The target is holo-[acyl-carrier-protein] synthase from Chloroflexus aurantiacus, the enzyme that attaches a phosphopantetheine arm to acyl carrier protein. The site of interest combines a helical surface, rich in arginines and aromatic residues, with a neighbouring loop and strand. The designs are 68-residue minibinders. Every structure and binding change here is predicted by computation, not observed in an experiment.

Target sequence: MLYHGVDLVEVARIRHAVVRYGQRFVQRVYTATEQADCLAGSGDVRYEALAARWAAKEACAKALGIGLRGLGALAVADRPRAGFHEIEVVRDNDGRPVLRLSGFAAEQAAALGICALAVSLSHTDELALASVVAWAG

Starting binder: SIKMIEPERVKRLEELFDRIKDENSLDALKEAEELLKKIIKDEPEAPNLDFYITLFEFMVSEFKRRNQ

Predicted structure:
Amino acid sequence: MLYHGVDLVEVARIRHAVVRYGQRFVQRVYTATEQADCLAGSGDVRYEALAARWAAKEACAKALGIGLRGLGALAVADRPRAGFHEIEVVRDNDGRPVLRLSGFAAEQAAALGICALAVSLSHTDELALASVVAWAG
Amino acid sequence: SIKMIEPERVKRLEELFDRIKDENSLDALKEAEELLKKIIKDEPEAPNLDFYITLFEFMVSEFKRRNQ
Repeated sequence: MLYHGVDLVEVARIRHAVVRYGQRFVQRVYTATEQADCLAGSGDVRYEALAARWAAKEACAKALGIGLRGLGALAVADRPRAGFHEIEVVRDNDGRPVLRLSGFAAEQAAALGICALAVSLSHTDELALASVVAWAG
Repeated sequence: SIKMIEPERVKRLEELFDRIKDENSLDALKEAEELLKKIIKDEPEAPNLDFYITLFEFMVSEFKRRNQ
């Protein structure tokens, strides 16, 4: 069984949120590893890389048939949700993006019988895209 | 078709978020919540919806922290 999700994110929207709301916002959405992976050699933040990882988390949630949980303030409880850190984008030995699941996201993948995940990221200056494919074999 | 949230609603949400942060306004927080509930009902498939839900939930968490 194949599952798929795709998402587009405006880079400017991620940049505005990071600039306006600061590190506390960043830490709520991105793991320390993701934050480190989104720094340029200069140490500057690569907002297109952060936007791509947001898109990856959204695309993965869609592929699993779940939502992403914010911080629990809204009572939007008609569907199961994963936390943003539970869908982590890391790099393999060749520098390719790989998904690492934990918590509810991992439980949902196991419930679906998923044994393989793939993610691909792309971006322009304005938009970031992620595509996630999952195999339940 | 894939449509973003109505631009005037986004503009209003962002104005309310600024008031929550800069004015520490409970009234703005309540108004933002009500507007988001309407957006969720009217535009549930908007690609930018989850972004604004997440941002609002962050704003509520920060509001609670400041007012403890």

The starting binder lays its third helix across the site, with support from the other two. Each candidate is made from, and compared with, the baseline: the best design up to that point.

## Phe51→Thr

Problem: Tell me if Phe51→Thr, in helix 3, compromises predicted binding.

Solution: No, predicted binding is intact. The phenylalanine lies against the target's Arg13, Ile14, Ala17 and Trp54. Threonine keeps only Trp54, but hydrogen-bonds to it. The binder also shifts, and among other changes its Asp50 pairs with target Lys62, so new polar contacts may offset the lost packing. The baseline stays.

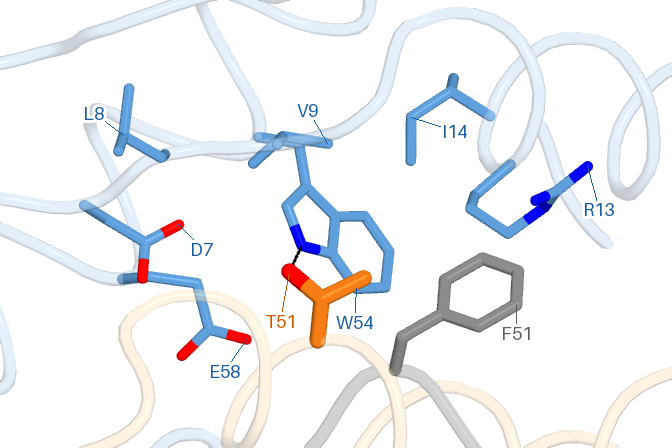
Phe51→Thr, with the old side chain gray, the new one orange and target residues, including Arg13, Ile14 and Trp54, blue. Throughout, dashed lines are the polar contacts of just the one model drawn; the text follows the consensus of the predictions, so the two can differ.

## Phe51→Val

Problem: Does the Phe51→Val variant represent an improvement in predicted binding?

Solution: No, it is predicted to be neither better nor worse. Valine retains the target's Ile14 and Trp54 but gives up Arg13 and Ala17, while binder Asn48 gains hydrogen bonds to target Glu10. Both smaller residues are tolerated, which suggests the ring is dispensable. Neither is adopted.

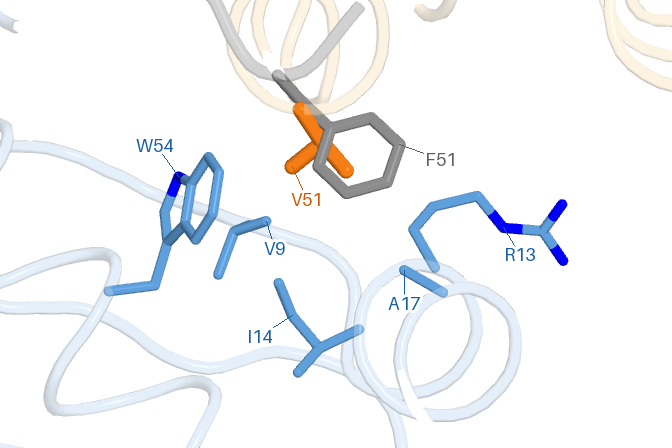
Phe51→Val beside target Arg13, Ile14, Ala17 and Trp54.

## Tyr52→Asp

Problem: Evaluate Tyr52→Asp, in helix 3: is the predicted binder better, worse or equivalent?

Solution: Equivalent, in the model. Tyrosine rests on target Arg13 and hydrogen-bonds to it, whereas aspartate forms a salt bridge, apparently an even trade. Binder Asn48 again picks up target Glu10. The baseline keeps Tyr52.

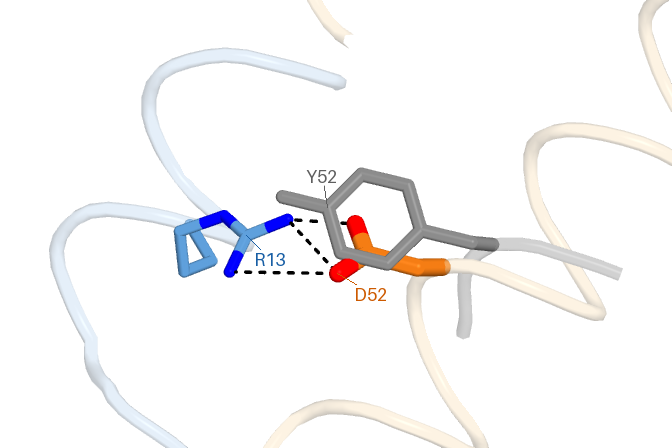
Tyr52→Asp with target Arg13.

## Ile40→Arg

Problem: Following Ile40→Arg, in helix 2, how does predicted binding compare with the baseline?

Solution: The candidate is expected to bind comparably. Isoleucine only grazes Val76 in the target's loop. The longer arginine lies against that residue and hydrogen-bonds to its backbone, but the cost of immobilizing a flexible side chain may cancel the benefit. Ile40 stays.

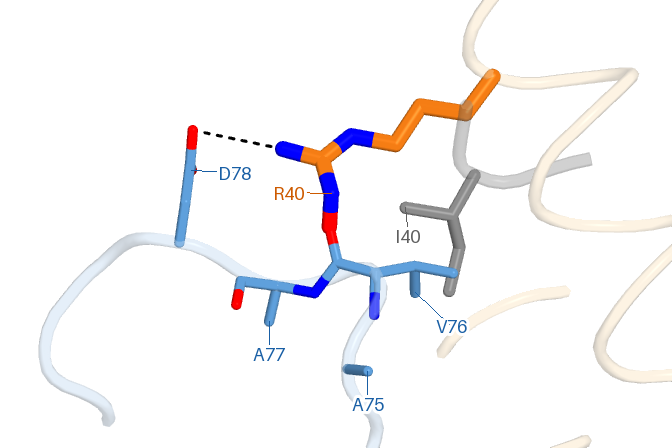
Ile40→Arg beside the target loop from Ala75 to Asp78.

## Glu62→Arg

Problem: Tell me if Glu62→Arg, in helix 3, compromises modelled binding.

Solution: Yes, modelled binding is severely compromised. Glutamate forms a salt bridge with target Arg24, and the mutation puts a positive charge in its place. Repulsion is the likely cause, although this candidate cannot be placed reliably on the target, so there are no new contacts to inspect. Glu62 stays.

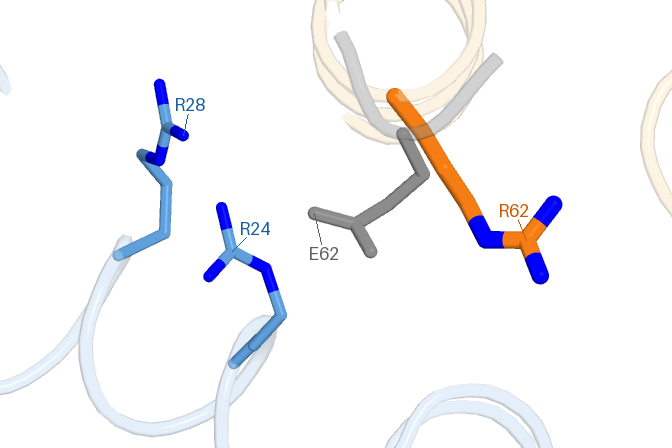
Glu62→Arg with target Arg24 and Arg28.

## Glu14→Asp

Problem: Does Glu14→Asp, in helix 1, improve computed binding?

Solution: No, computed binding is about the same. Glutamate has no consistent partner on the target, while aspartate forms a salt bridge with Arg13. The binder also moves, bringing its Asp50 near both an attractive charge, target Lys62, and a repulsive one, target Asp7. These changes may balance out, and the baseline stands.

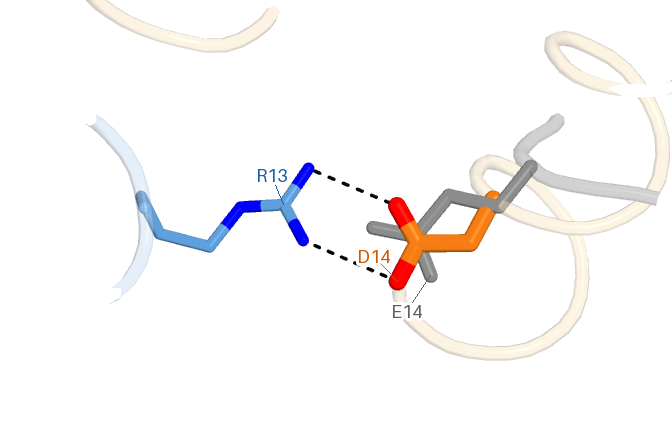
Glu14→Asp with target Arg13.

## Lys21→Phe

Problem: Evaluate Lys21→Phe, in helix 1: better, worse or equivalent in the model?

Solution: Predicted binding is equivalent. The binder's lysine lies along target Arg20 and Tyr21, and phenylalanine keeps only the tyrosine. Elsewhere, gains such as a salt bridge from binder Glu57 to target Arg81 come with costs, such as binder Phe51 leaving target Ala17. The mutation is not kept.

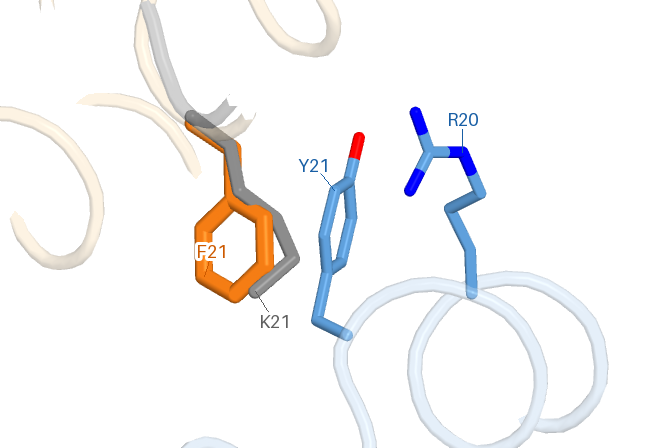
Lys21→Phe with target Arg20 and Tyr21, the old binder superimposed on the new pose.

## Phe58→Gln

Problem: Following Phe58→Gln, in helix 3, how does the candidate compare with the baseline?

Solution: It is predicted to bind worse. Phenylalanine sits among the target's Tyr21, Arg24 and Phe25. Glutamine loses Tyr21, and binder Glu33 also leaves target Leu74. A polar amide probably suits this aromatic patch less well than a ring, and a new salt bridge from binder Asp50 to target Arg81 does not compensate. Phe58 stays.

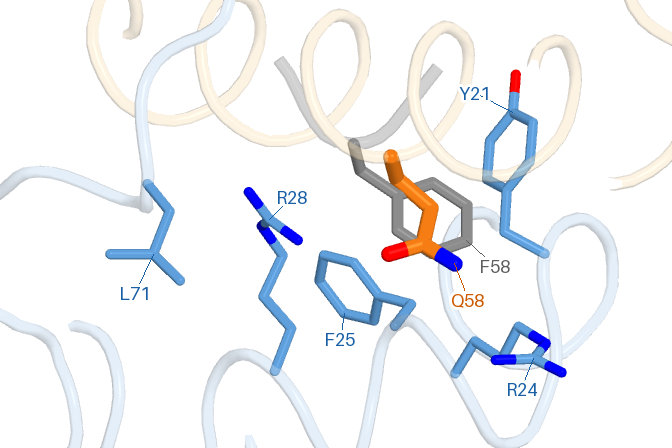
Phe58→Gln among target Tyr21, Arg24, Phe25, Arg28 and Leu71.

## Leu55→Val

Problem: Tell me if Leu55→Val, in helix 3, compromises predicted binding.

Solution: It doesn't; it greatly strengthens predicted binding. Both residues contact target Tyr21 and Phe25, so the partners alone do not explain the gain. Perhaps the shorter, still hydrophobic valine lets the helix settle more comfortably against the rings. This candidate becomes the baseline.

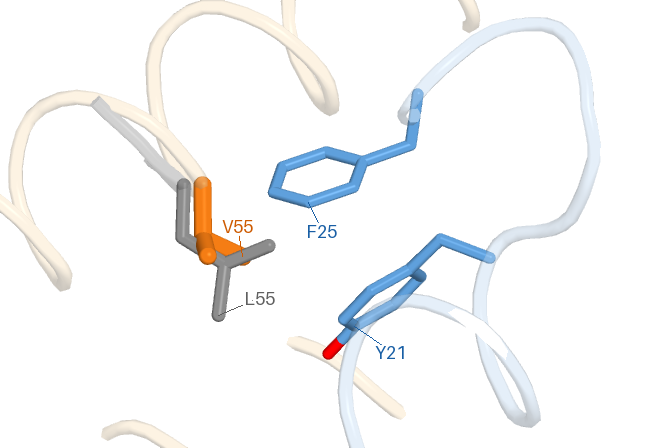
Leu55→Val with target Tyr21 and Phe25.

## Glu62→Asp

Problem: Does the Glu62→Asp variant represent an improvement in modelled binding?

Solution: No, the model predicts a regression. In this baseline, glutamate both lies against target Arg24 and forms a salt bridge with it. Aspartate, one carbon shorter, keeps the bridge but loses the packing, which suggests that reach matters as well as charge. Glu62 stays.

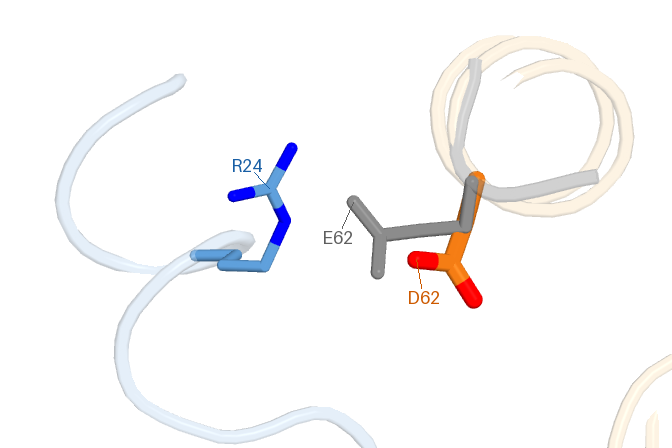
Glu62→Asp with target Arg24.

## Ile40→Val

Problem: Evaluate Ile40→Val: is predicted binding better, worse or equivalent?

Solution: Equivalent, as computed. Isoleucine brushes target Leu74 and Val76, and valine brushes Ala75 instead, while binder Glu57 gains contact with target Leu71. With arginine also neutral here, position 40 looks peripheral. The baseline is unchanged.

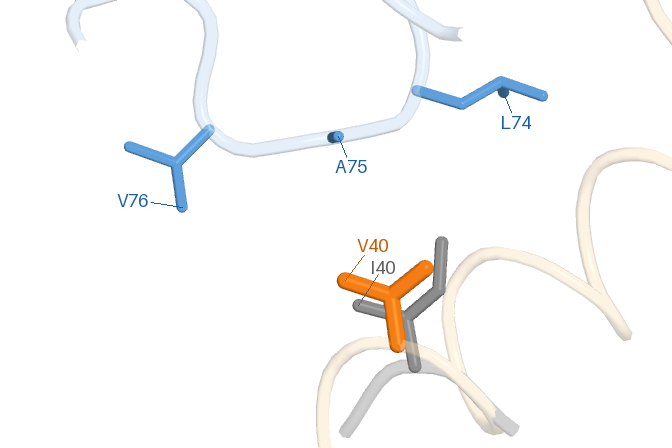
Ile40→Val beside target Leu74, Ala75 and Val76.

## Phe17→Ser

Problem: Following Phe17→Ser, in helix 1, how does modelled binding compare with the baseline?

Solution: The candidate is expected to bind worse. Phenylalanine makes only glancing contact with target Tyr21, and serine actually gains a hydrogen bond to it, so the interface contacts do not account for the decline. The large ring may help hold the binder's own helices together. Phe17 stays.

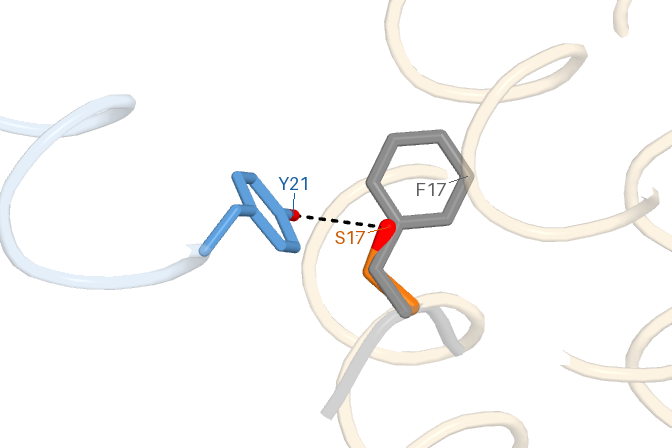
Phe17→Ser with target Tyr21.

## Lys37→Ile

Problem: Tell me if Lys37→Ile, in helix 2, compromises computed binding.

Solution: Yes, computed binding is compromised. Lysine rests on target Leu74, whereas isoleucine meets Val76. Binder Glu57 gains contact with target Ala73, but binder Tyr52 loses its hydrogen bond to target Arg13. The long, flexible lysine may fit this loop better than a branched residue, and it is retained.

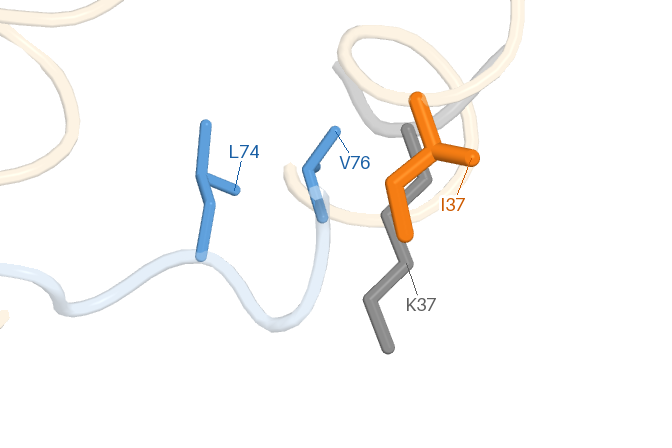
Lys37→Ile with target Leu74 and Val76.

## Glu57→Trp

Problem: Does Glu57→Trp, in helix 3, represent a predicted improvement?

Solution: No, a large regression is predicted. Glutamate fits against target Gly70 and Gly72 and hydrogen-bonds to the Gly70 backbone. Tryptophan merely skims Arg28, Leu74 and Ala77. The binder shifts, its Leu36 and Ile53 losing target Leu74 and Arg69 respectively. The bulky ring probably cannot reproduce the close polar fit to the loop, and Glu57 stays.

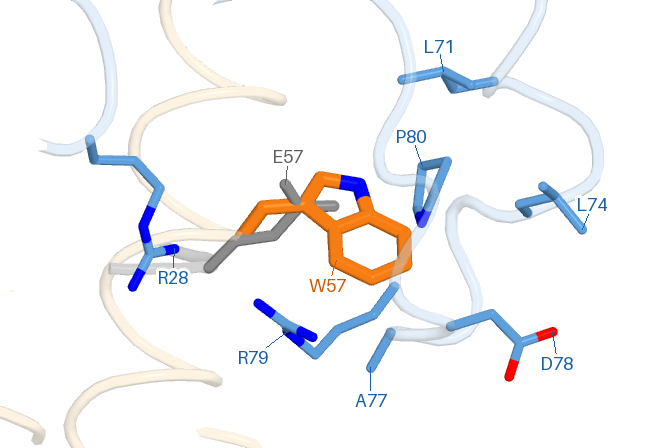
Glu57→Trp with target residues including Arg28, Leu71, Leu74 and Ala77.

## Thr54→Lys

Problem: Evaluate Thr54→Lys, in helix 3: better, worse or equivalent in the model?

Solution: A far worse binder is predicted. Threonine nestles against target Trp54 and Phe84. Lysine keeps both and reaches Leu68, probably at the cost of forcing a long, charged side chain into hydrophobic surroundings. Elsewhere the binder gains polar contacts with target Arg28 but loses packing against Ala17, Arg20 and Glu58. Thr54 stays.

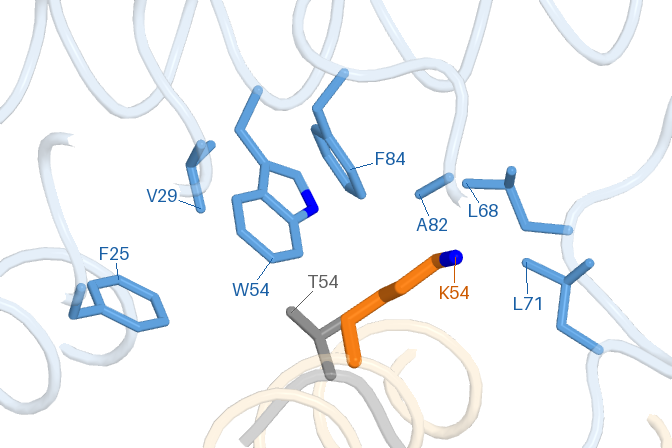
Thr54→Lys among target residues including Trp54, Leu68 and Phe84.

## Met59→Leu

Problem: Following Met59→Leu, in helix 3, how does the candidate compare with the baseline?

Solution: It is predicted to bind better. Both side chains lie against target Tyr21, and binder Tyr52 even loses its hydrogen bond to target Arg13, so the contacts offer no clear reason. Leucine is less flexible and may present a better-defined surface to the ring. Leu59 joins Val55 in the baseline.

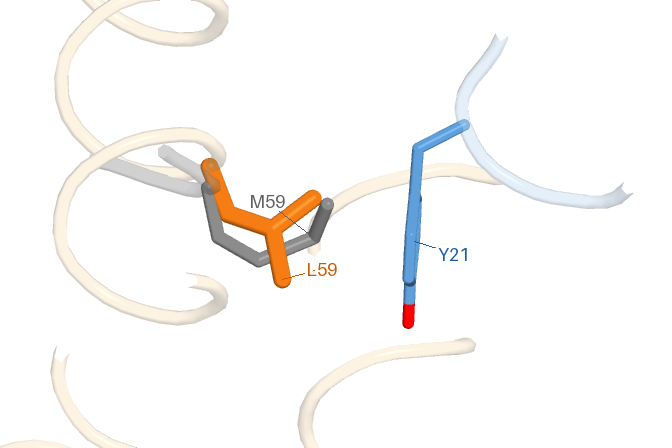
Met59→Leu with target Tyr21.

## Glu62→Asp alongside Leu59

Problem: Tell me if Glu62→Asp compromises predicted binding now that Leu59 is in place.

Solution: Yes, predicted binding suffers here too. Glutamate's packing and salt bridge with target Arg24 dwindle to a faint contact with aspartate. Binder Arg65 comes to rest against Arg24 without making up the difference. The shorter acid again seems to lack reach, and Glu62 stays.

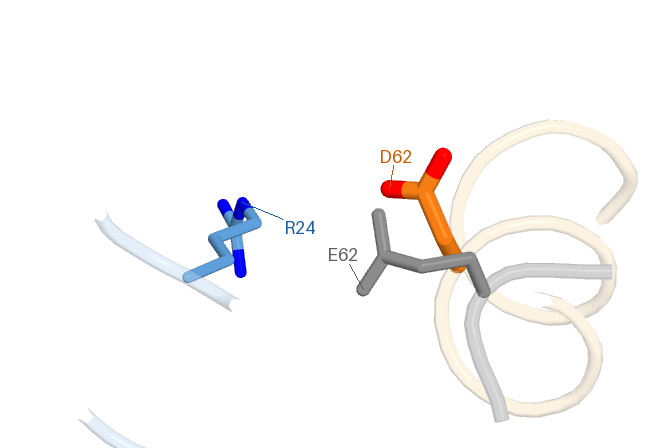
Glu62→Asp in the Leu59 binder, with target Arg24.

## Ser61→Trp

Problem: Does the Ser61→Trp variant, in helix 3, improve modelled binding?

Solution: No, it is a predicted regression. Serine only just reaches target Arg28, while tryptophan spreads over Arg24, Arg28 and Leu71. However, binder Glu57 loses a hydrogen bond to the backbone of target Ala73 as it gains contact with Leu74. The added bulk may disturb the fit along the loop. Ser61 stays.

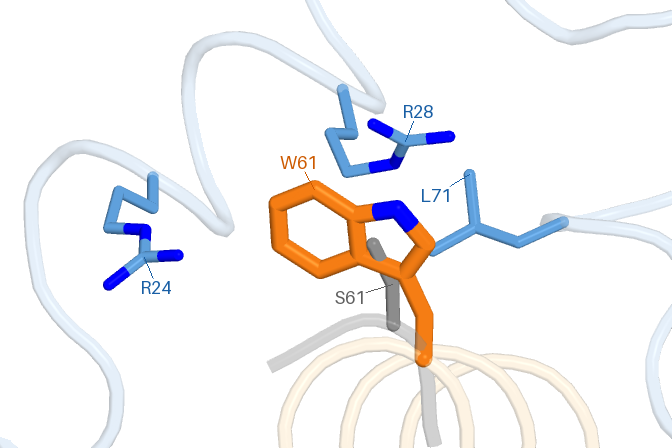
Ser61→Trp with target Arg24, Arg28 and Leu71.

## Pro47→Asn

Problem: Evaluate Pro47→Asn, in the loop before helix 3: is the predicted binder better, worse or equivalent?

Solution: Better, the model predicts. Proline has no stable contact with the target. Asparagine hydrogen-bonds to Asp7 and to the backbone of Leu8 in the target's strand, and binder Ile2 also settles against Leu8. This new foothold appears to outweigh the loss of binder Glu57's hydrogen bond to the backbone of target Ala73. The mutation is kept.

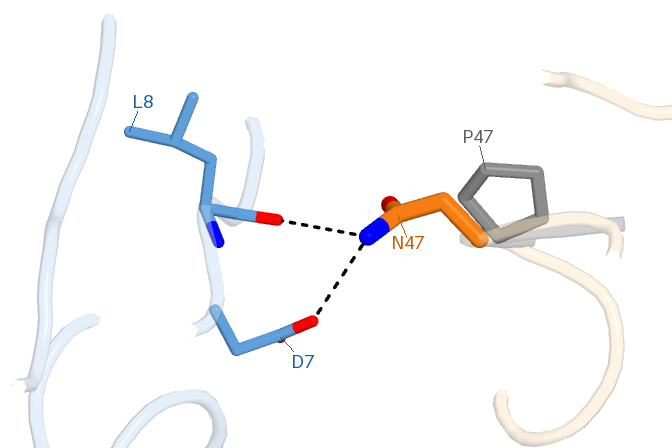
Pro47→Asn with target Asp7 and Leu8.

## What the predictions favor

The best design overall carries Leu55→Val, Met59→Leu and Pro47→Asn. It is predicted to bind far better than the start, and its interface is modelled with confidence.

Final binder: SIKMIEPERVKRLEELFDRIKDENSLDALKEAEELLKKIIKDEPEANNLDFYITVFEFLVSEFKRRNQ

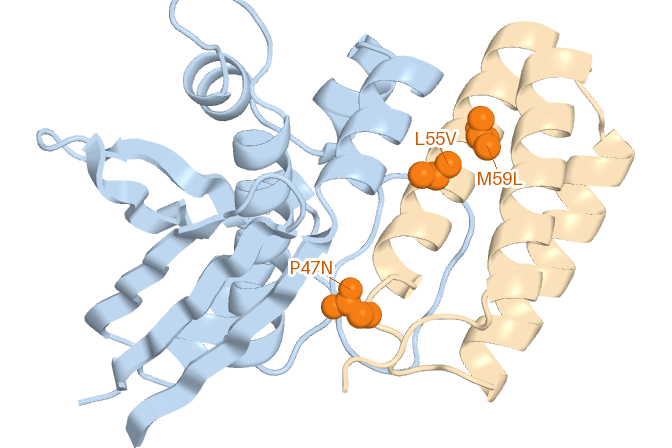
The final complex, with the target pale blue, the binder pale orange and the mutated side chains Asn47, Val55 and Leu59 as orange spheres.

The predictions favor an interface carried by helix 3, with well-fitted side chains on the target's aromatic surface. Around target Tyr21 and Phe25, they prefer a compact valine at binder position 55, an aromatic ring at 58 and leucine at 59. Against target Trp54 and Phe84, the small, uncharged Thr54 fares far better than lysine.

Around that core, they favor polar groups that reach their partners: binder Glu62 for target Arg24, binder Glu57 for the loop backbone at target Gly70, and binder Asn47 for the strand at target Asp7 and Leu8. Binder positions 14, 21, 40, 51 and 52 tolerate the substitutions tried, while Phe17 and Lys37 outperform their replacements.

The changes to avoid, by these predictions, are reversing the charge or shortening the acid at 62, placing a long cation at 54, trading the ring at 58 for an amide, and adding tryptophan's bulk at 57 or 61. On this target, an extra contact is no guarantee of better predicted binding, and fit seems to matter more than size.